# Shaping a minibinder against D-aminoacyl-tRNA deacylase

The target is bacterial D-aminoacyl-tRNA deacylase, an enzyme that removes D-amino acids from mischarged tRNAs.

Target sequence: MRVVLQRVSEASVLVDGEVVGAIGPGRGLLLFVGFTHGDGPDVLPRMADKILRLRIFADSAGKMNLSALDVGASLLVVSQFTLYADIRQGRRPSFTDALPPDPAALLFDAFVRELRSSGLTVSTGRFGAHMEVRLVNDGPVTLFLDDRELWPKGD

The site lies mainly along the target helix running from Pro101 to Glu114, with Pro41 and Pro45 nearby. It combines nonpolar residues, including Pro103, Leu106 and Leu107, with charged Asp102, Asp109, Arg113 and Glu114.

Starting binder, 67 residues: GIEEIRIFDATLKKGRLSAELLRLIKEYAVYVAKRRGNPKKVRIIIEVEKYDDGDTTLYVTLELEND

Structure prediction before any mutation:
């Protein structure tokens, strides 16, 4: 499971020119989420908890001491299978490491449910659609999260 | 009592239940059941519906029987 996290002041997803999900203006996170073969549901609460508790929002002294939970951030969650692109061979990316669409949709929906259990506002894109993603990165702050790096045994 | 939870509802891109999808349905059903207390019985109901336009929709429902 991979996540690219961006701290945003606003973000939206358009499909065929229509907004299907949006957050802001305000304190927010945009999450691009991808899954690989062998991923299961057990990583979902671990990744959600990690994301929600990262201290990446400024406190009253201007120090990054506050989490998304602390500030009541809004979340926009977008499926992104290309996080599992293999670009090591040739100039054309390979996506064979990405979990196929139907099982990935199950894990994506389950991950959104984990995030929503926090009580924060969670908006989504449209799974499997061509999406135009608009955002204002506020910082900038961009983090890459990989469950195999965070929890190396997959336990 | 009996609790019913819809855990997945989607149109299938490939028009069939793949082995990976079935594995995840099983794993996620077990995961959800564990977090809903200690159910005495768990039933996983998988419904595959084909529409006239060629779409195939999957519905997965858990029935949890608690004491």
């Amino acid at each position: 499971m991979r996540v690219v996290l961006q701290r945003v002041s606003e973000a939206s997803v358009l499909v065929d020119g229509e907004v299907v999900g949006a957050i802001g203006p305000g304190r927010g996170l945009l999450l691009f989420v991808g899954f690989t073969h062998g991923d299961g549901p057990d990583v979902l609460p671990r990744m959600a908890d990690k994301i929600l508790r990262l201290r990446i929002f400024a406190d009253s002294a201007g120090k990054m001491n506050l989490s998304a939970l602390d500030v009541g951030a809004s979340l926009l969650v977008v499926s992104q299978f290309t996080l599992y692109a293999d670009i090591r061979q040739g100039r054309r990316p390979s996506f064979t490491d990405a979990l196929p669409p139907d099982p990935a949709a199950l894990l994506f929906d389950a991950f959104v449910r984990e995030l929503r259990s926090s009580g924060l506002t969670v908006s989504t894109g449209r799974f499997g659609a061509h999406m135009e993603v608009r955002l204002v990165n506020d910082g900038p702050v961009t983090l890459f999260l990989d469950d195999r790096e965070l929890w190396p045994k997959g336990d | 009592g009996i609790e019913e939870i819809r855990i997945f509802d989607a149109t299938l891109k490939k028009g069939r239940l793949s082995a990976e999808l079935l594995r995840l349905i099983k794993e996620y059903a077990v995961y959800v059941a564990k977090r809903r207390g200690n159910p005495k019985k768990v039933r996983i109901i998988i419904e595959v519906e084909k529409y006239d336009d060629g779409d195939t929709t999957l519905y997965v429902t858990l029935e949890l029987e608690n004491d």

The binder meets this surface with its first strand, the following loop and its helix. All structures and outcomes here come from calculation, and none from measurement. Each trial makes swaps in the template, the best design so far.

## Trial 1: A10V + L21E

What happens when the binder's first strand takes valine at Ala10 and its helix takes glutamate at Leu21? Predicted binding is weaker, and the template stays. Binder Ala10 has no lasting contact, while Leu21 rests against target Asp102 and Pro103. The swaps add bulk and charge, but the variant cannot be placed reliably, so neither can be singled out.

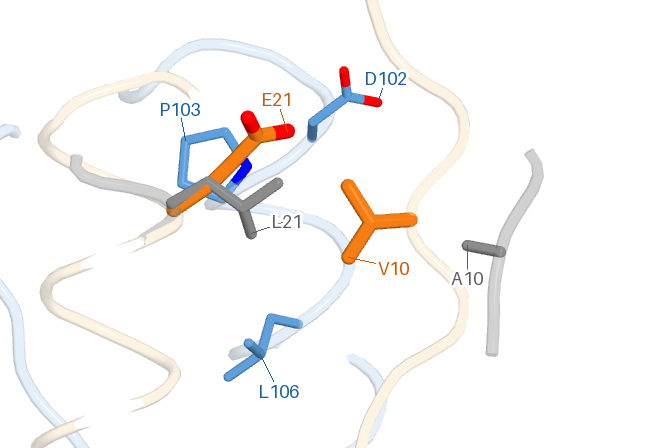
L21E and A10V are overlaid on the template's pose near target Asp102, Pro103 and Leu106, with old side chains gray, new ones orange and target residues blue. Here and below, any dashes link polar atoms that lie close in one sampled model; some don't hold up in repeat predictions, and the text doesn't count them.

## Trial 2: L21I + Y31F

How do two conservative helix swaps fare? The calculation disfavors them. Isoleucine shifts the branch of the side chain facing target Asp102 and Pro103. Phenylalanine keeps the ring that binder Tyr31 lays against target Pro41 and Pro45, but lacks the hydroxyl for its hydrogen bond to Glu114. Either could matter, though the variant's position is uncertain.

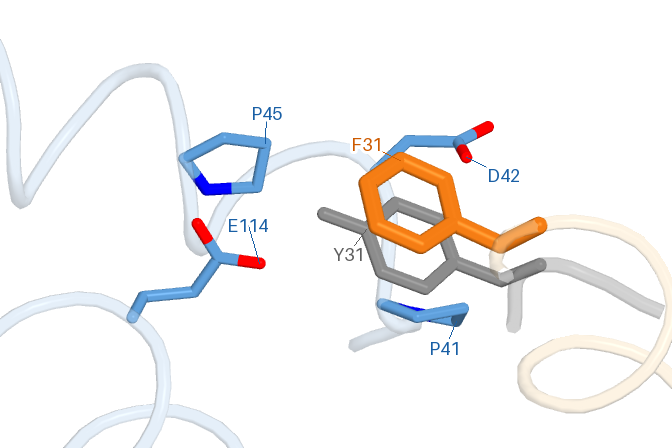
Y31F is shown with target Pro41, Asp42, Pro45 and Glu114.

## Trial 3: F8M + L21E

What if glutamate at 21 comes with methionine in the first strand? Predicted binding is stronger, and this becomes the template. Binder Phe8 touches target Ala105 and Leu106, whereas Met8 keeps only Leu106. Binder Glu21 lies against target Pro103 and Leu106, despite the like charge of nearby Asp102.

Binder Arg6 and Asp9 gain backbone hydrogen bonds to target Arg113 and Asp109, respectively, while the helix loses its bonds to target His37 and Asp39. Flexible methionine may let the strand settle closer, although neither swap is tested alone.

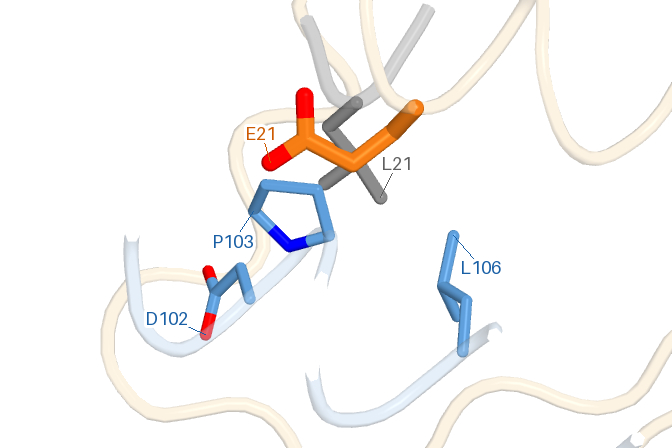
L21E is shown with target Asp102, Pro103 and Leu106.

## Trial 4: L12A + Y31M

What follows from shortening the binder's Leu12 and giving Tyr31's place to methionine? The pair is predicted to weaken binding and is dropped. In the template, Leu12 on the strand meets target Asp102, and Tyr31 on the helix meets target Pro45 and Glu114. No dependable pose emerges, but packing may suffer at both ends of the site.

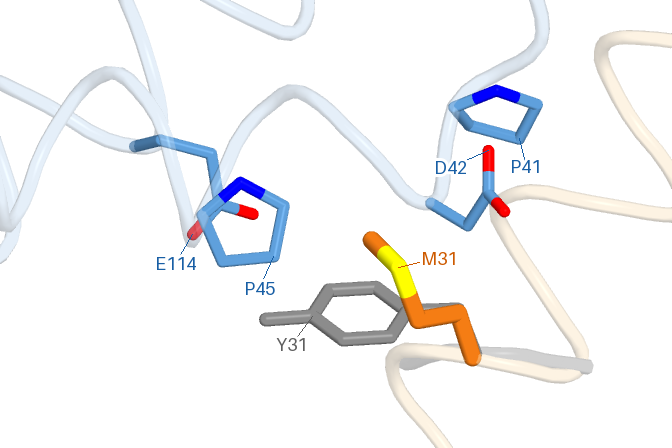
Y31M appears beside target Pro41, Asp42, Pro45 and Glu114.

## Trial 5: G15A + Y31R

How about alanine in the loop and arginine at helix position 31? Predicted binding is much weaker, with no clear placement. Binder Gly15 makes a backbone hydrogen bond to target Asp102, and alanine may restrict that loop's shape. Arginine also replaces the ring against target Pro45 and Glu114 with a flexible, charged chain. An opposite charge nearby evidently does not guarantee a gain.

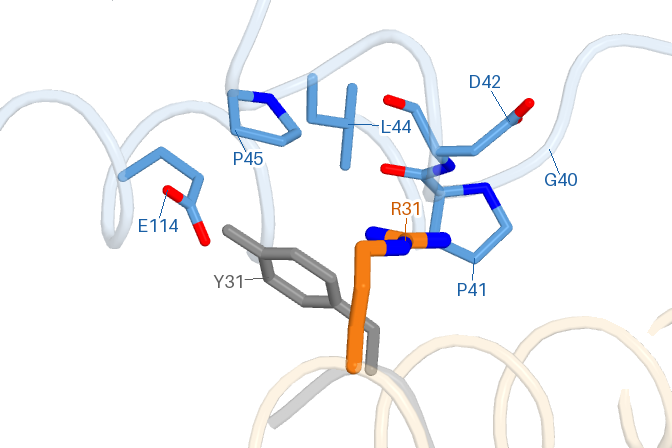
Y31R is overlaid on the template's pose near target Pro41, Pro45 and Glu114.

## Trial 6: Y51N + D55S

Do small polar residues in the second and third strands make a difference? They are favored by the calculation, and both carry forward. Neither position holds a steady contact with the target before or after, so the contacts do not explain the gain.

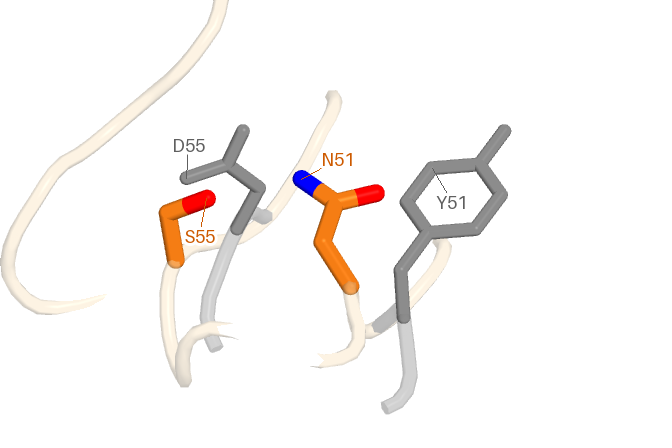
Y51N and D55S are shown with no target residue close enough to draw.

## Trial 7: M8F + L12Y

What do aromatic rings at first-strand positions 8 and 12 bring? They are predicted to weaken binding greatly. Binder Met8 and Leu12 both lean on target Leu106, and Leu12 also meets target Asp102. Rigid, larger rings may crowd this stretch, though there is no trustworthy pose to confirm it.

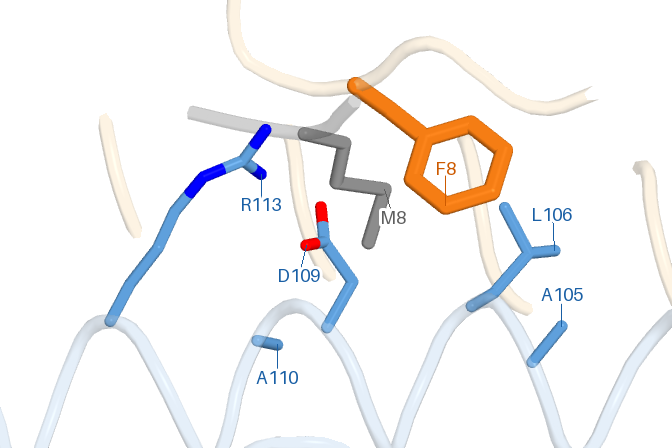
M8F is shown with target Ala105, Leu106, Asp109, Ala110 and Arg113.

## Trial 8: A10V + L12F

And if the same strand grows at positions 10 and 12? Predicted binding is weaker, so the template stands. Binder Val10 extends alanine's contact with target Ala105 to Leu106 and Asp109. Binder Phe12 keeps leucine's partners and adds target Ala105.

However, backbone hydrogen bonds disappear between binder Arg6 and target Arg113, and from binder Lys13 and Lys14 to target Asp102. The extra packing seems to come at the expense of a close backbone fit.

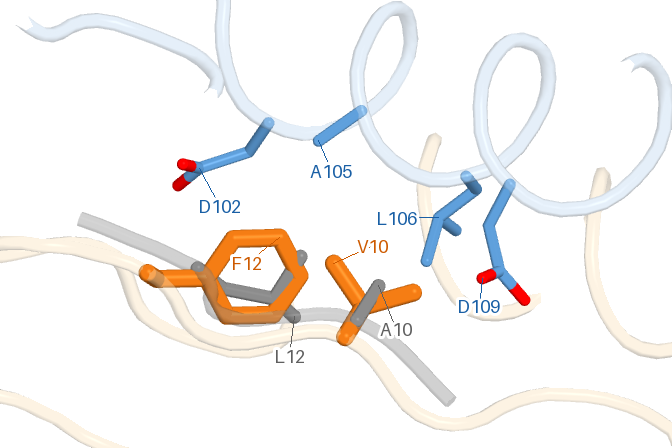
A10V and L12F appear with target Asp102, Ala105, Leu106 and Asp109.

## Trial 9: L24K + Y28K

How does the middle of the helix respond to a pair of lysines? The calculation strongly disfavors them and finds no reliable pose. Binder Leu24 covers target Pro103 and Leu107. Binder Tyr28 sits against target Pro41 and Ala110 and hydrogen-bonds to Glu114. Burying charges on this largely nonpolar surface probably costs too much, since they must shed water.

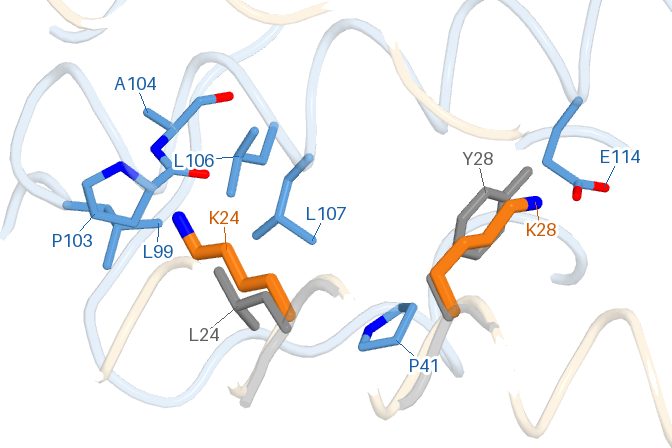
Y28K and L24K are overlaid on the template's pose near target Pro41, Pro103, Leu107 and Glu114.

## Trial 10: R6E + I7L + E27D + Y28H

What comes of changing two neighbors in the first strand and two in the helix? Predicted binding is far weaker, and the binder's position is unresolved. Binder Arg6 and Ile7 make backbone hydrogen bonds to target Arg113, while binder Glu27 and Tyr28 touch target Pro41. Aspartate and histidine have less reach, and histidine may miss tyrosine's bond to target Glu114, but the strand swaps could also contribute.

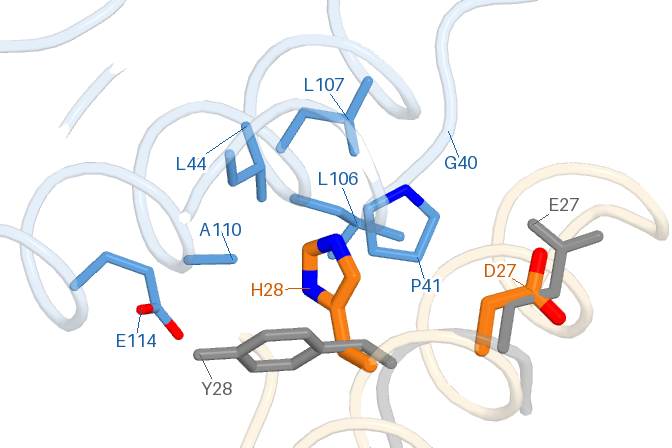
Y28H and E27D are overlaid on the template's pose near target Pro41, Ala110 and Glu114.

## Trial 11: D9E + T57N

What does a longer acid in the first strand do, alongside asparagine in the third? The pair is predicted to strengthen binding and joins the template. Binder Glu9 keeps aspartate's backbone hydrogen bond to target Asp109 and adds a salt bridge to Arg113, plausibly through its extra methylene. Position 57 has no stable contact either way. The gain comes even though binder Ile7 loses its bond to target Arg113 and binder Tyr31 loses contact with target Glu114.

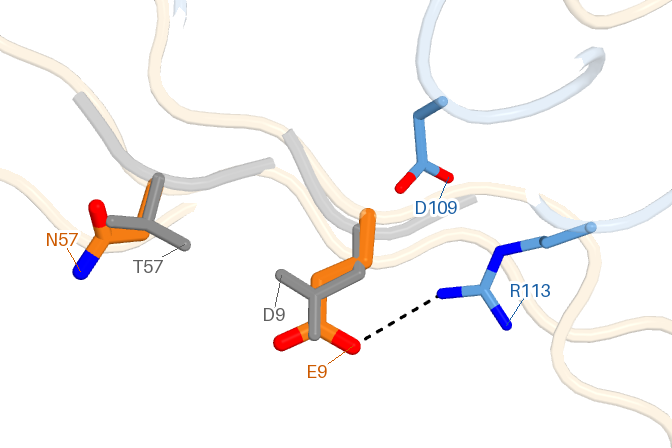
D9E and T57N are shown with target Asp109 and Arg113.

## Trial 12: K14S + R16K + L24I + D67N

How do three loop swaps fare with isoleucine in the helix? The calculation favors the set, and all four carry forward. Binder Ser14 retains lysine's backbone hydrogen bond to target Asp102 and adds another, as suits a short hydroxyl beside a carboxylate. Binder Ile24 keeps target Pro103 and Leu107 and also reaches Leu106, while binder Ile7 regains its bond to target Arg113.

Positions 16 and 67 have no persistent contacts. Serine and isoleucine are thus the likelier contributors, though neither is isolated.

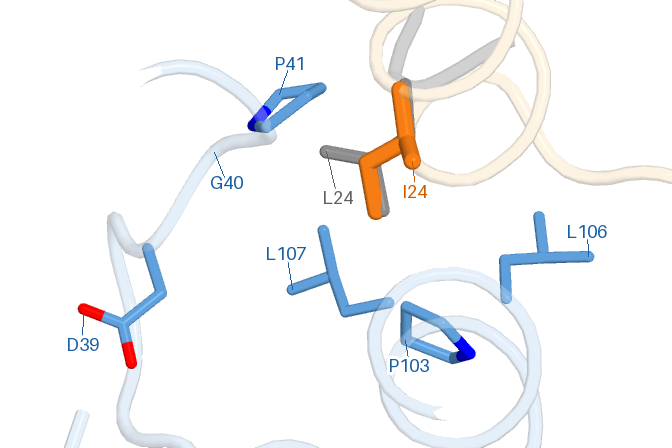
L24I is shown with target residues including Pro103, Leu106 and Leu107.

## Trial 13: R23K + T56A

What if lysine replaces a helix arginine and alanine enters the third strand? Predicted binding is stronger, giving a new template. Binder Arg23 only grazes target Asp39 and Gly40, and Lys23 has no lasting contact. Nor does either residue at 56, so the contacts leave this result unexplained.

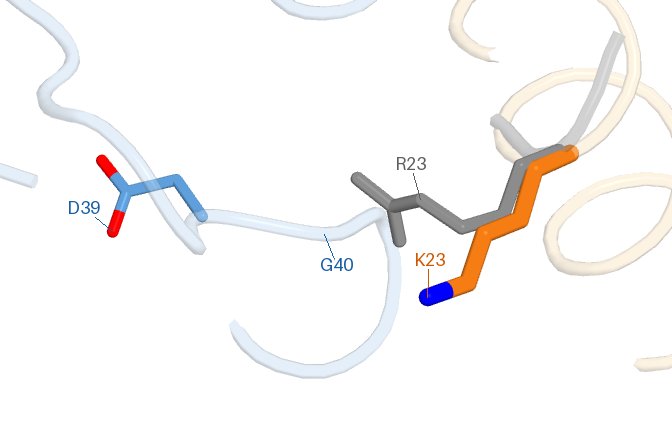
R23K appears with target Asp39 and Gly40.

## Trial 14: E21G + I24V + I25P + Y28A

What happens when the helix takes glycine, valine, proline and alanine together? Predicted binding is much weaker, with no convincing pose. Binder Glu21, Ile24 and Ile25 converge on target Leu106, and binder Tyr28 spans target Pro41, Ala110 and Glu114. Smaller side chains offer less packing surface, and glycine and proline may also destabilize the helix itself.

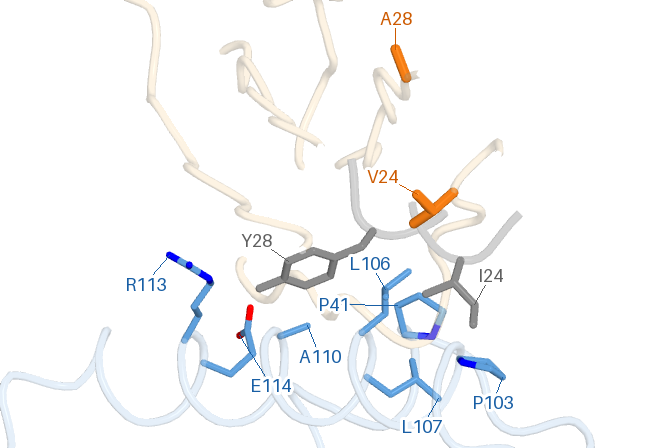
Y28A and I24V are overlaid on the template's pose near target Pro41, Leu106, Ala110 and Glu114.

## Trial 15: I7L + K13E + K16R + L58I

Does a charge reversal in the loop, with three conservative swaps, shift the result? Predicted binding is essentially unchanged, and the template stays. Binder Glu13 keeps lysine's backbone hydrogen bond to target Asp102 and adds contact with Pro101, while position 16 still only brushes Asp102.

Binder Leu7 loses isoleucine's bond to target Arg113. Target Leu106 loses contact with binder positions 58 and 24 but gains Leu12. These changes may offset one another.

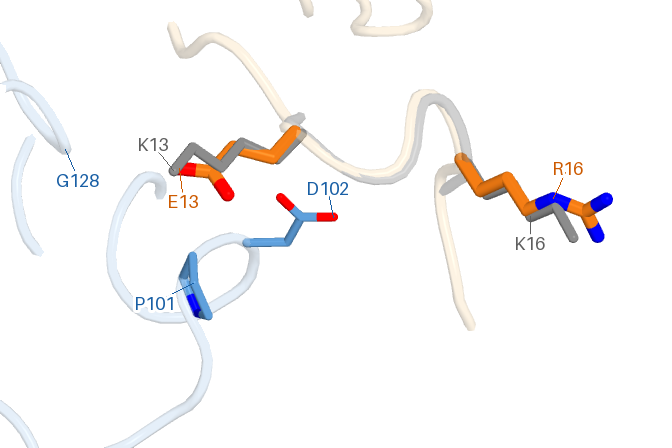
K13E and K16R are shown with target Pro101, Asp102 and Gly128.

## Trial 16: K13S + R43K

What about serine at that loop position, with lysine in the second strand? The pair is heavily disfavored by the calculation and cannot be placed with confidence. Binder Lys13 bonds to target Asp102 through backbone atoms, and binder Arg43 has no steady partner on the target. These contacts do not account for so large a loss.

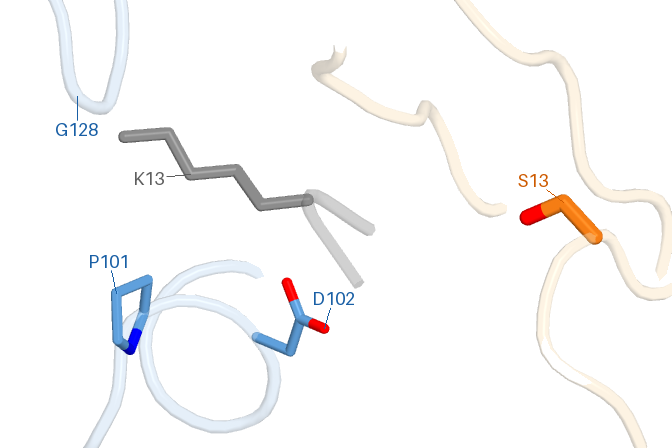
K13S is overlaid on the template's pose near target Pro101, Asp102 and Gly128.

## Trial 17: L12A + E20L + E27D + Y28F

How does a shorter strand residue combine with leucine, aspartate and phenylalanine in the helix? The set is predicted to weaken binding sharply. Binder Ala12, Leu20 and Asp27 keep their respective contacts with target Asp102, Pro103 and Pro41, and Leu20 adds target Pro100. Binder Phe28 spreads onto target Gly40, Leu44 and Leu107 but loses tyrosine's hydrogen bond to Glu114.

The bonds from binder Arg6 and Ile7 to target Arg113 also vanish, as does binder Ser14's side-chain bond to target Asp102. As in trial 8, wider nonpolar contact seems a poor exchange for hydrogen bonds.

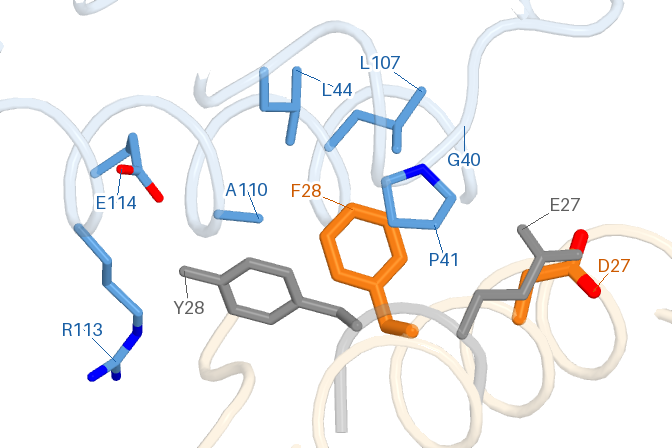
Y28F and E27D appear with target residues including Pro41, Leu44, Leu107 and Glu114.

## Trial 18: A10V + K41S

What does valine at 10 do when paired with serine in the second strand? Predicted binding is far weaker, and the pose is uncertain. Binder Ala10 sits against target Ala105, while binder Lys41 makes no sustained contact. Valine may crowd the strand, which would fit trials 1 and 8, but it is never tested alone.

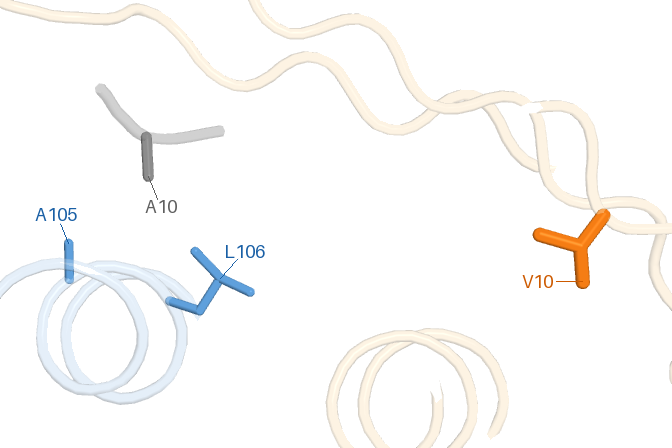
A10V is overlaid on the template's pose near target Ala105 and Leu106.

## What this target wants

The best design is the template from trial 13, carrying F8M + D9E + K14S + R16K + L21E + R23K + L24I + Y51N + D55S + T56A + T57N + D67N. Its predicted binding is far stronger than the starting binder's, and its interface is modelled with confidence.

Final sequence: GIEEIRIMEATLKSGKLSAEELKIIKEYAVYVAKRRGNPKKVRIIIEVEKNDDGSANLYVTLELENN

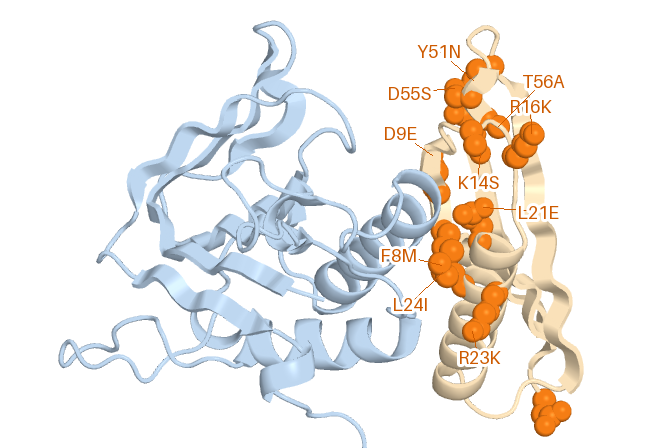
The final complex shows the target in pale blue and the binder in pale orange, with side chains that differ from the start as orange spheres.

The predictions favor a binder strand and loop that form backbone hydrogen bonds along the target helix, from positions 6 and 7 to Arg113, from 9 to Asp109, and from 13 and 14 to Asp102. The preferred binder side chains here are flexible Met8, small Ala10 and aliphatic Leu12, with Glu9 reaching target Arg113 and Ser14 bonding to target Asp102.

On the binder helix, they favor nonpolar Ile24 and Ile25, together with Glu21, over the patch around target Leu106. Binder Tyr28 supplies both a ring for target Pro41 and Ala110 and a hydroxyl for Glu114. Binder Tyr31 covers target Pro45, and binder Arg35, never varied, forms a salt bridge with target Glu114.

The calculation disfavors combinations that add bulk at binder positions 10 or 12, shrink Leu12, replace Tyr28 or Tyr31, or put lysines or helix breakers at the center of the helix's contact face. Because the swaps always come in groups, each preference at a single position remains an inference.